The target was a bacterial DUF4435 domain-containing protein.

Target sequence (its residues are written without a prefix): MKYHIEDLRDQLHNHNWIVLKESEGNDLDISEYWTIRHRYQPNKTCTLVFEGMDDLEVLPIEKSYACFLSEEPTISLYFSKSIKLWKRDLNTFILNLNSFIIY

Starting antibody Fv (H: heavy, L: light, each numbered sequentially): VH: QVELVQSGAEVKKPGESLKISCKGSGYTFTDYWIGWVRQAPGKGLEWMGIIAPSKGKTRYSPSFQGQVTISADKSISTAYLQWSSLKASDTAMYYCARRSHDVSPRVFGYWGQGTLVTVSS VL: DIALTQPASVSGSPGQSITISCTGTSSDVRKINYVSWYQQHPGKAPKLMIYEDEERPSGVSNRFSGSKSGNTASLTISGLQAEDEADYYCSSPGDRFSSEVFGGGTKLTVL

Predicted complex (target, then binder):
Amino acid sequence: MKYHIEDLRDQLHNHNWIVLKESEGNDLDISEYWTIRHRYQPNKTCTLVFEGMDDLEVLPIEKSYACFLSEEPTISLYFSKSIKLWKRDLNTFILNLNSFIIY
Amino acid sequence: QVELVQSGAEVKKPGESLKISCKGSGYTFTDYWIGWVRQAPGKGLEWMGIIAPSKGKTRYSPSFQGQVTISADKSISTAYLQWSSLKASDTAMYYCARRSHDVSPRVFGYWGQGTLVTVSS
Amino acid sequence: DIALTQPASVSGSPGQSITISCTGTSSDVRKINYVSWYQQHPGKAPKLMIYEDEERPSGVSNRFSGSKSGNTASLTISGLQAEDEADYYCSSPGDRFSSEVFGGGTKLTVL
């Protein structure tokens, strides 16, 4: 069974992105930070920021409902419960992420 | 059934403090967030902020940060909106609304009836 | 940051279809997404009519439909009835998905 985070990992991998580091969030509504790098841009790293609103002391990444690129926050992904919207938006997010790193 | 019941209308003078309430029933209060929305007379809706009642985590609209305090008392399933010093421009209808699990985390599916706050000298 | 522009008013006759628009006014890279629509009758709390661009909550008439193309969302009301006369607000996530922005609202008059 795939879930939002597992699907995101798979799509990043399939599009030549490597997750270098996963760090605990240290802001009020941030669950994790992922440091990522594109295989063909080895000197550039960027950061995915995972947003959640659960009241847990440590917010599990599975409880996140969105993520965004720290360097360009308009590149963002809502973790929709609609399969149709999820597939569309995950694909759009990966395309936008690839375009960002190339430029 | 889910219900949000707000405290009654208030008439205040500039400089006075005020705390209005929103009591949730028909659901587990700490499982959902409560948002506050302002509507000035004859004007549109403005999102003010949101609270997660379990530990009291809040997020405010930039326009309202530092202007109001959002809080909750989970022991009585109640959220609050509070001013330390009212201004005439705070005259508005104030709604609380629950973020619905049934639809989307950021969608306000259940609303209170509103609390009219009038601030005049 | 992001702002939502709606026409101040629209009108239609009973039985007609009308459309209310909601356009994002932020940068050309960012587009609106996950748009909701709320109906508000005078003196009443808003009621959710559409969420996630095009989905209807249980109990909302199928005369109400939502759509989105590019940076513009639309609420379409078919078979217009007198009870549809109300204010309509679109909303979308703000800078964070935990935040919300409302459009300025559209007064629908049924003639």
């Amino acid at each position: 069974m795939k879930y939002h985070i597992e699907d995101l990992r798979d799509q990043l991998h399939n599009h030549n992105w490597i997750v270098l580091k996963e760090s605990e969030g240290n802001d009020l509504d941030i669950s994790e930070y992922w440091t990522i790098r594109h295989r063909y841009q080895p000197n550039k790293t960027c950061t995915l920021v995972f947003e959640g609103m659960d009241d847990l002391e440590v917010l599990p990444i599975e409880k996140s409902y969105a993520c965004f690129l720290s360097e360009e926050p308009t590149i963002s992904l809502y973790f929709s419960k609609s399969i149709k919207l999820w597939k569309r938006d995950l694909n759009t997010f990966i395309l936008n992420l690839n375009s960002f790193i190339i430029y | 059934q889910v219900e949000l019941v707000q405290s009654g209308a208030e008439v205040k003078k500039p400089g006075e403090s005020l705390k209005i309430s929103c009591k949730g029933s028909g659901y587990t209060f700490t499982d959902y967030w409560i948002g506050w929305v302002r509507q000035a007379p004859g004007k549109g809706l403005e999102w003010m902020g949101i609270i997660a009642p379990s530990k009291g985590k809040t997020r405010y609209s930039p326009s309202f940060q530092g202007q109001v305090t959002i809080s909750a008392d989970k022991s009585i399933s109640t959220a609050y909106l509070q001013w330390s010093s009212l201004k005439a421009s705070d005259t508005a209808m104030y709604y609380c609304a629950r973020r619905s699990h049934d639809v989307s985390p950021r969608v306000f599916g259940y609303w209170g009836q509103g609390t009219l706050v009038t601030v005049s000298s | 940051d992001i702002a939502l522009t709606q026409p101040a008013s629209v009108s239609g006759s009973p039985g007609q279809s009308i459309t209310i628009s909601c356009t994002g006014t932020s940068s050309d890279v960012r587009k609106i997404n996950y748009v909701s629509w709320y109906q508000q009758h005078p003196g009443k709390a808003p009621k959710l009519m559409i969420y996630e661009d095009e989905e209807r909550p249980s109990g909302v008439s199928n005369r109400f439909s939502g759509s989105k193309s590019g940076n513009t969302a639309s609420l379409t009301i078919s078979g217009l009835q007198a009870e549809d006369e109300a204010d309509y607000y679109c909303s979308s996530p703000g800078d964070r998905f935990s935040s919300e922005v409302f459009g300025g609202g559209t007064k629908l008059t049924v003639l």

All structures and binding outcomes here are computational predictions, and none was measured in an assay.

## Variant 1

H:A52S, L:D95E and L:R96G ranked worse than the starting design. In CDR-L3, L:R96 had formed salt bridges with target D29 and E51 and rested against F68, none of which glycine can do. The other two sites had made little or no contact, so the arginine was the likeliest loss, though the variant could not be placed reliably.

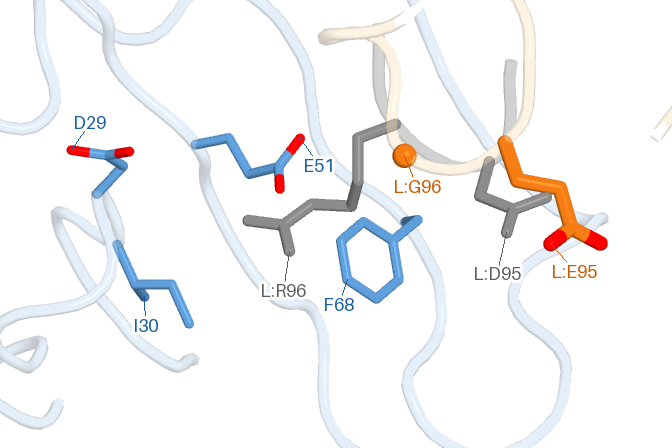
L:R96G and L:D95E near target D29, E51 and F68, with old side chains gray, new ones orange and target residues blue. Dashes in these pictures mark polar contacts in a single prediction; the description keeps to bonds found in a majority of the models.

## Variant 2

Predicted affinity was lower with H:W33P, H:A52S and H:R99I, leaving the start as the current lead. H:W33 in CDR-H1 had covered M53 and hydrogen-bonded to its backbone. No dependable pose emerged, perhaps because proline has neither the broad ring nor the donor.

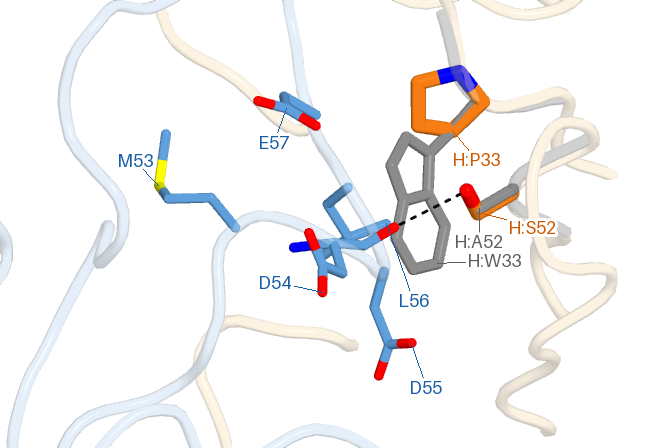
H:W33P and H:A52S beside target M53 to E57.

## Variant 3

H:R59Q, H:R99L and H:H101A also ranked worse. Only H:R59, in CDR-H2, had held a steady contact, a salt bridge to D29. Removing its charge may have hurt, but the binding mode was uncertain.

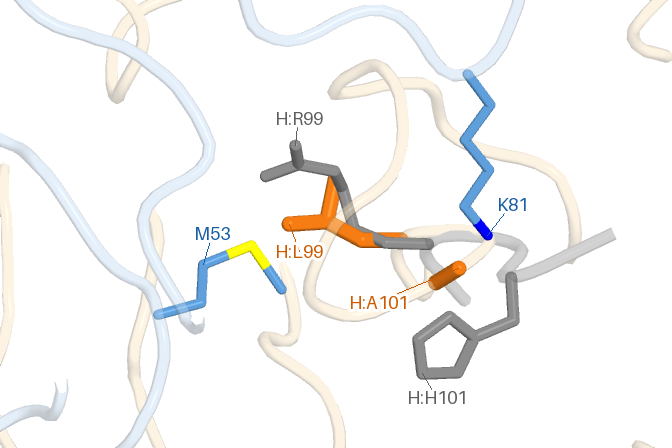
H:H101A and H:R99L with target M53 and K81.

## Variant 4

H:K57F, H:R99I and L:D95L gave higher predicted affinity and became the current lead. In CDR-H2, lysine had leaned on L28, whereas H:F57 lay against D29 and M53. L:L95 grazed T74, and H:I99 made no lasting contact. Elsewhere, H:K55 gained a hydrogen bond to the D27 backbone and H:S104 met Y78. An aromatic ring suits methionine, but the gain could have come from any of the three.

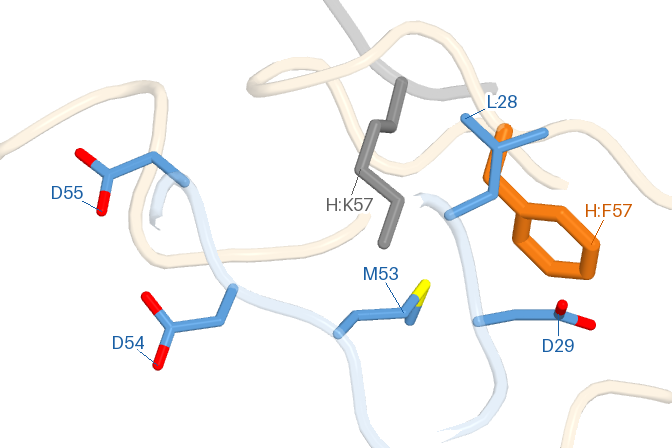
H:K57F among target L28, D29 and M53.

## Variant 5

With H:W33P, H:S54G and L:R96G, the antibody was expected to be a far weaker binder than the current lead. The original side chains had engaged M53 and Y65, D55, and E51 and F68, respectively. Stripping three loops at once plausibly explained the lack of a credible pose.

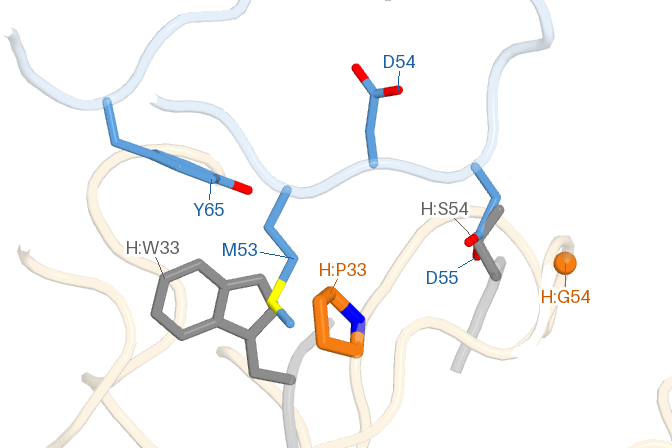
H:W33P and H:S54G near target M53, D55 and Y65.

## Variant 6

H:P105M, L:E52I and L:F97S ranked far worse. H:P105 had touched Y65, L:E52 had touched L85, and L:F97 in CDR-L3 had spanned Y65, A66 and Y78. Small, polar serine seemed a poor match for that aromatic patch, although no reliable complex was available to check.

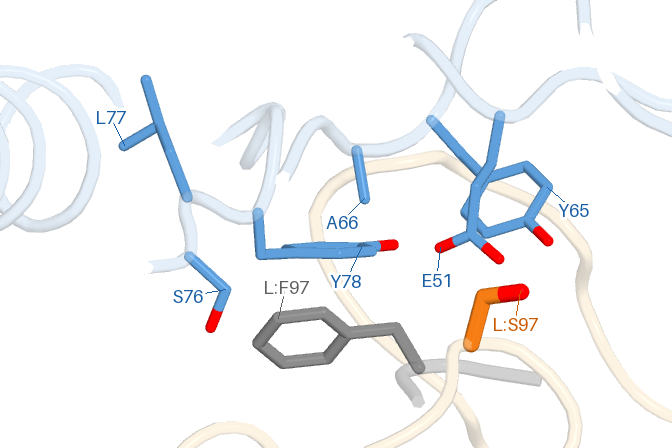
L:F97S overlaid on the earlier pose, by target Y65, A66 and Y78.

## Variant 7

Predicted affinity was much lower for H:F57R, L:N33W and L:Y34L. In CDR-L1, L:N33 had hydrogen-bonded to R88 and D89 on a target helix, and L:Y34 had bonded to D89 while contacting Y78, S80 and L85. The variant gave up that amide and phenol, along with the H:F57 ring, and found no convincing pose.

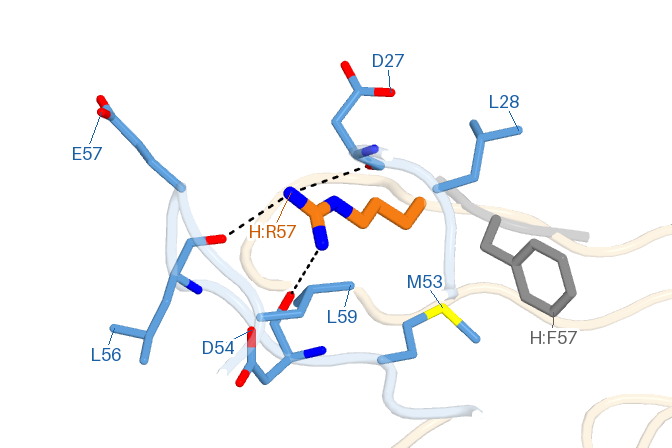
H:F57R near target L28, M53 and D54.

## Variant 8

H:D31K, H:Y32N and H:D102E ranked better and were carried forward. None of these sites had contacted the target steadily. Now H:K31 in CDR-H1 formed a salt bridge with D55, while H:N32 brushed M53 and H:E102 brushed K81. CDR-H2 gained backbone hydrogen bonds to D54, though H:S104 let go of Y78. Replacing an acid with a base beside this acidic loop was one plausible contributor.

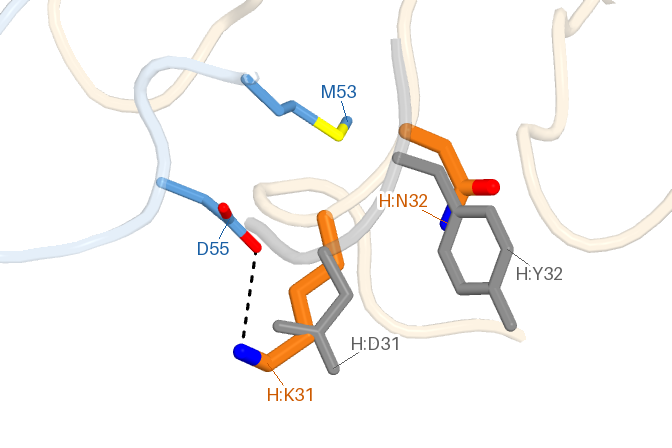
H:D31K and H:Y32N with target M53 and D55.

## Variant 9

Against the new lead, H:F57K, H:S104G and L:R96F had far lower predicted affinity. They removed the ring lying on L28 and D29, a CDR-H3 serine bonded to S80 and the K81 backbone, and the charge paired with E51. Any of these could have mattered, and the new pose was unresolved.

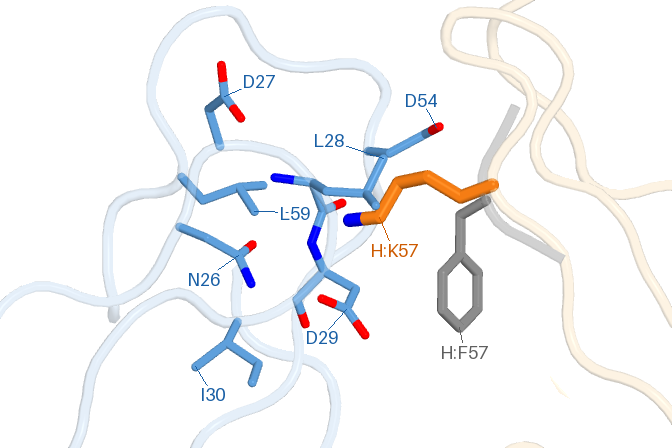
H:F57K superimposed on the earlier pose, near target L28, D29 and D54.

## Variant 10

H:K55Y, H:P105N and H:R106K were expected to make a much weaker binder. H:Y55 traded lysine's bonds to the D27 and L56 backbones for bonds to those of L28 and D54, and packed more widely. H:N105 stayed on Y78, and H:K106 added a backbone bond to it. However, H:G56 and H:F57 lost their bonds to D54. That, or losing a positive charge among acids, may have outweighed the additions.

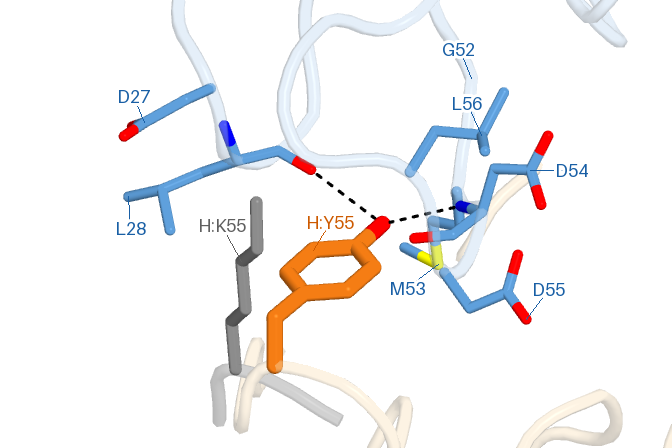
H:K55Y amid target D27, L28, M53 and D54.

## Variant 11

H:T30N, H:G56D and L:R96Y ranked far worse. H:N30 remained peripheral, and L:Y96 kept the F68 contact but not the E51 salt bridge. H:D56 and its neighbours H:S54 and H:K55 lost contacts with D54, suggesting repulsion between the two aspartates.

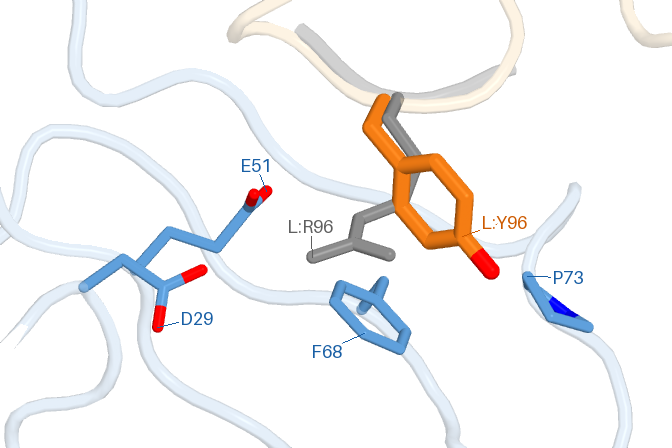
L:R96Y beside target D29, E51 and F68.

## Variant 12

Predicted affinity was sharply lower with H:S54K, L:L95S and L:S98R. H:S54 had sat against D54 and D55, L:L95 against T74, and L:S98 at the edge of E51 and Y65. Adding bases near acids was not enough. The long side chains may have been crowded, but without a trustworthy pose that remained a guess.

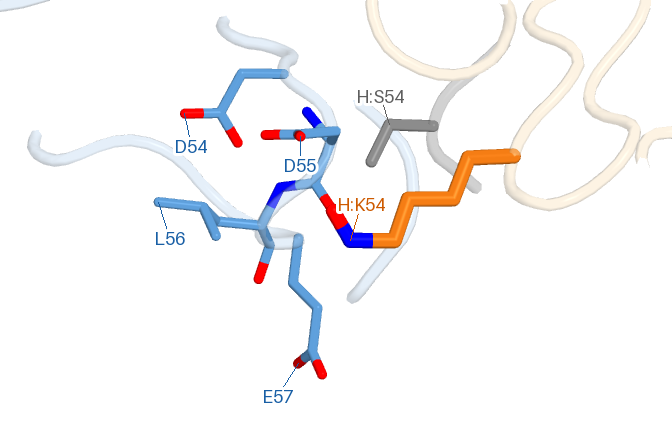
H:S54K next to target D54 and D55.

## Variant 13

H:A52S, H:P105M and H:R106L were expected to give a stronger binder, which became the current lead. In CDR-H3, proline had contacted only Y78. H:M105 reached M53 and Y65 too and made a backbone hydrogen bond to Y78, while H:L106 settled against that tyrosine. L:F97 extended to S76 and L77, and H:S52 stayed marginal.

Fuller hydrophobic coverage probably outweighed the loss of CDR-H2 backbone bonds to D54. H:A52S and H:P105M had both appeared in losing variants, so a poor combination need not condemn each member.

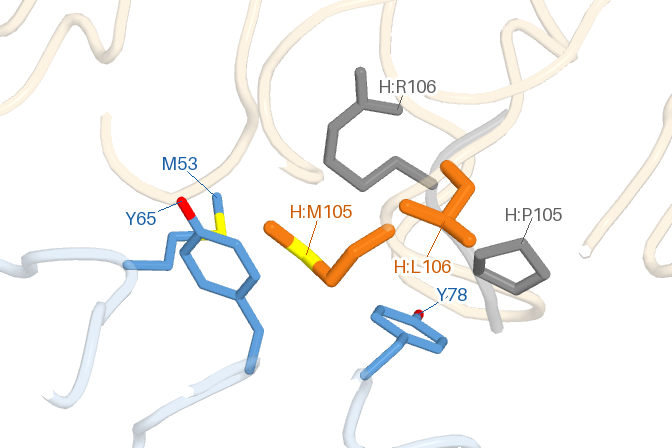
H:P105M and H:R106L by target M53, Y65 and Y78, with the old binder laid onto the new pose.

## Variant 14

H:K55S, H:F57I and L:Y34T ranked far below that lead. H:S55 lost lysine's salt bridge to D54 and its bonds to the D27 and E57 backbones. H:I57 kept only L28, and L:T34 kept Y78 but released L85 and D89. The smaller side chains apparently lacked reach, and new salt bridges to D29 elsewhere did not compensate.

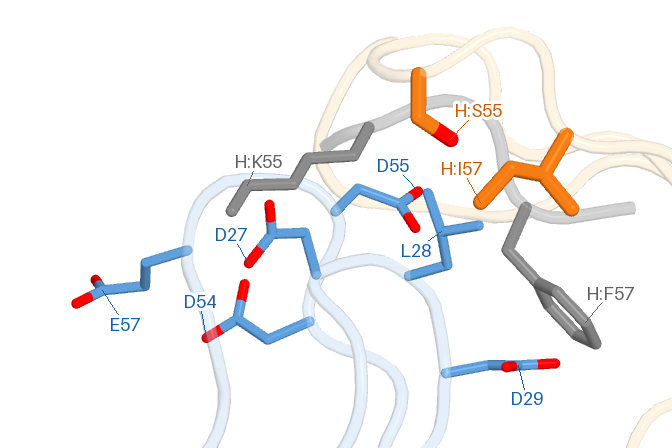
H:K55S and H:F57I near target D27, L28, D29 and D54.

## Variant 15

H:S54G, H:M105P and L:R96D lowered predicted affinity greatly. H:G54 left D54, and the restored proline lost M53 and the backbone bond to Y78. L:D96 put an acid beside E51, probably turning attraction into repulsion.

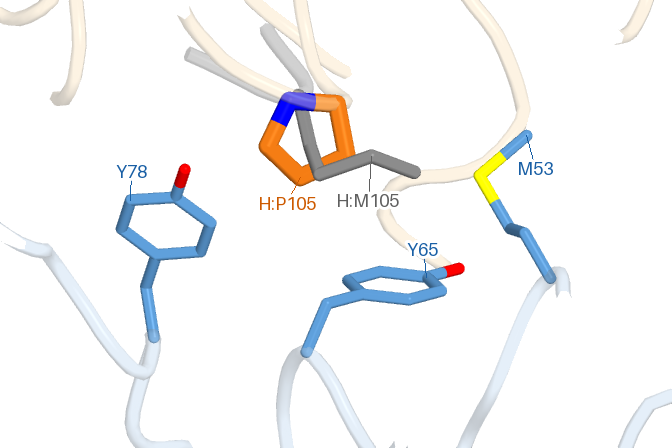
H:M105P with target M53, Y65 and Y78.

## Variant 16

A far weaker binder was expected from H:W33P, H:L106R and L:R96D. Together they replaced the residues covering M53, Y65 and Y78 from CDR-H1 and CDR-H3 and reversed the charge facing E51. The complex could not be modelled with confidence, as in both earlier variants containing H:W33P.

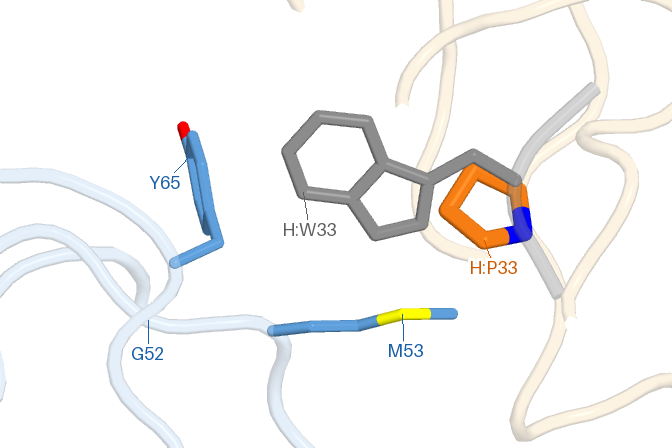
H:W33P placed on the earlier pose, beside target G52, M53 and Y65.

## Variant 17

H:H101Y, L:R30T and L:E52W ranked much worse. H:H101 had lain against M53 and made a backbone bond to K81, but tyrosine only skimmed them. L:W52 in CDR-L2 lost L85, L:T30 lost faint contacts with T74 and S76, and L:N33 no longer bonded to D89. The larger rings may simply not have fitted.

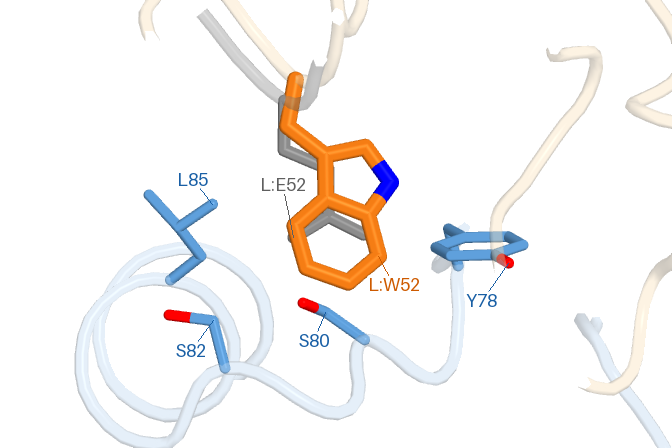
L:E52W near target Y78, S80 and L85.

## Variant 18

Predicted affinity was lower with H:S54K, H:V103T and L:F97W. H:K54 contacted D55 instead of D54 without forming a salt bridge, and H:T103 stayed at the fringe of K81. L:W97 gained Y65 and a hydrogen bond to S76 but lost L77. Meanwhile H:M105 left M53 and H:L106 left Y78, so the bulkier ring may have disturbed CDR-H3.

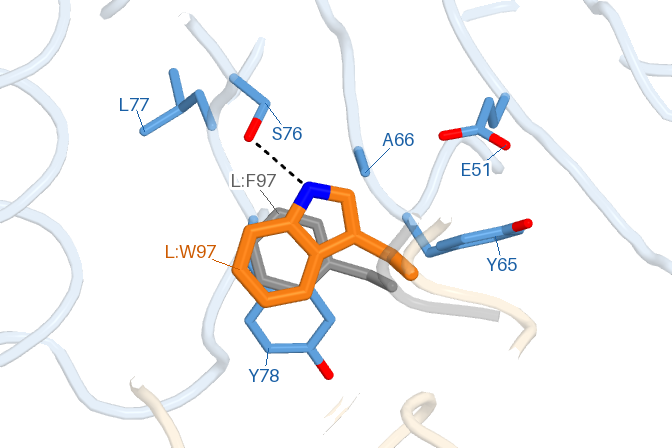
L:F97W among target Y65, A66, S76 and Y78.

## What the predictions favored

Variant 13 was the best overall. It ranked far better than the start, with moderate confidence in its predicted interface. It carried H:D31K, H:Y32N, H:A52S, H:K57F, H:R99I, H:D102E, H:P105M, H:R106L and L:D95L.

Final sequence: VH: QVELVQSGAEVKKPGESLKISCKGSGYTFTKNWIGWVRQAPGKGLEWMGIISPSKGFTRYSPSFQGQVTISADKSISTAYLQWSSLKASDTAMYYCARISHEVSMLVFGYWGQGTLVTVSS VL: DIALTQPASVSGSPGQSITISCTGTSSDVRKINYVSWYQQHPGKAPKLMIYEDEERPSGVSNRFSGSKSGNTASLTISGLQAEDEADYYCSSPGLRFSSEVFGGGTKLTVL

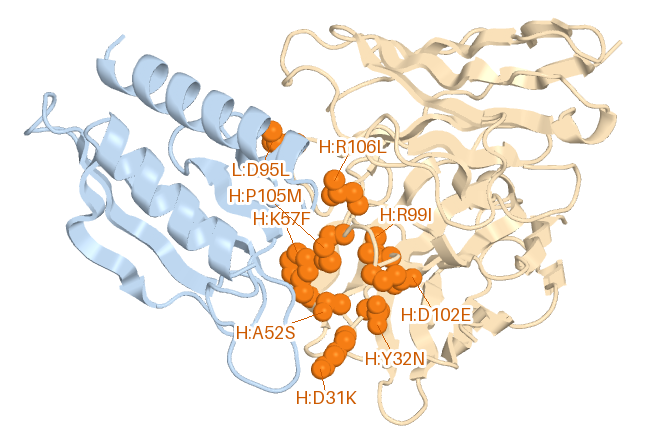
The final complex, with the target pale blue, the binder pale orange and side chains differing from the start as orange spheres.

Mutations always came in groups, so preferences at single positions are inferences. The predictions favored hydrophobic cover over target M53, Y65 and Y78, supplied by aromatic H:W33 and L:F97 and aliphatic H:M105 and H:L106. Nearby, they favored H:F57 against L28 and D29.

The target's acids were best met by long basic side chains at particular sites: L:R96 and H:R59 at E51, and H:K55 at D54. The case for H:K31 was less firm, since its D55 salt bridge was not among the final contacts. The target helix suited polar partners, with L:N33 and L:Y34 bonding to D89 and L:E54 pairing with K84.

The predictions disfavored every combination that replaced L:R96, H:K55 or L:Y34, put proline in place of H:W33, or put an acid at H:G56. Extra bulk at H:S54, H:H101, L:E52 or L:F97 also appeared only in variants that ranked worse. New contacts often failed to pay when established ones were lost alongside them.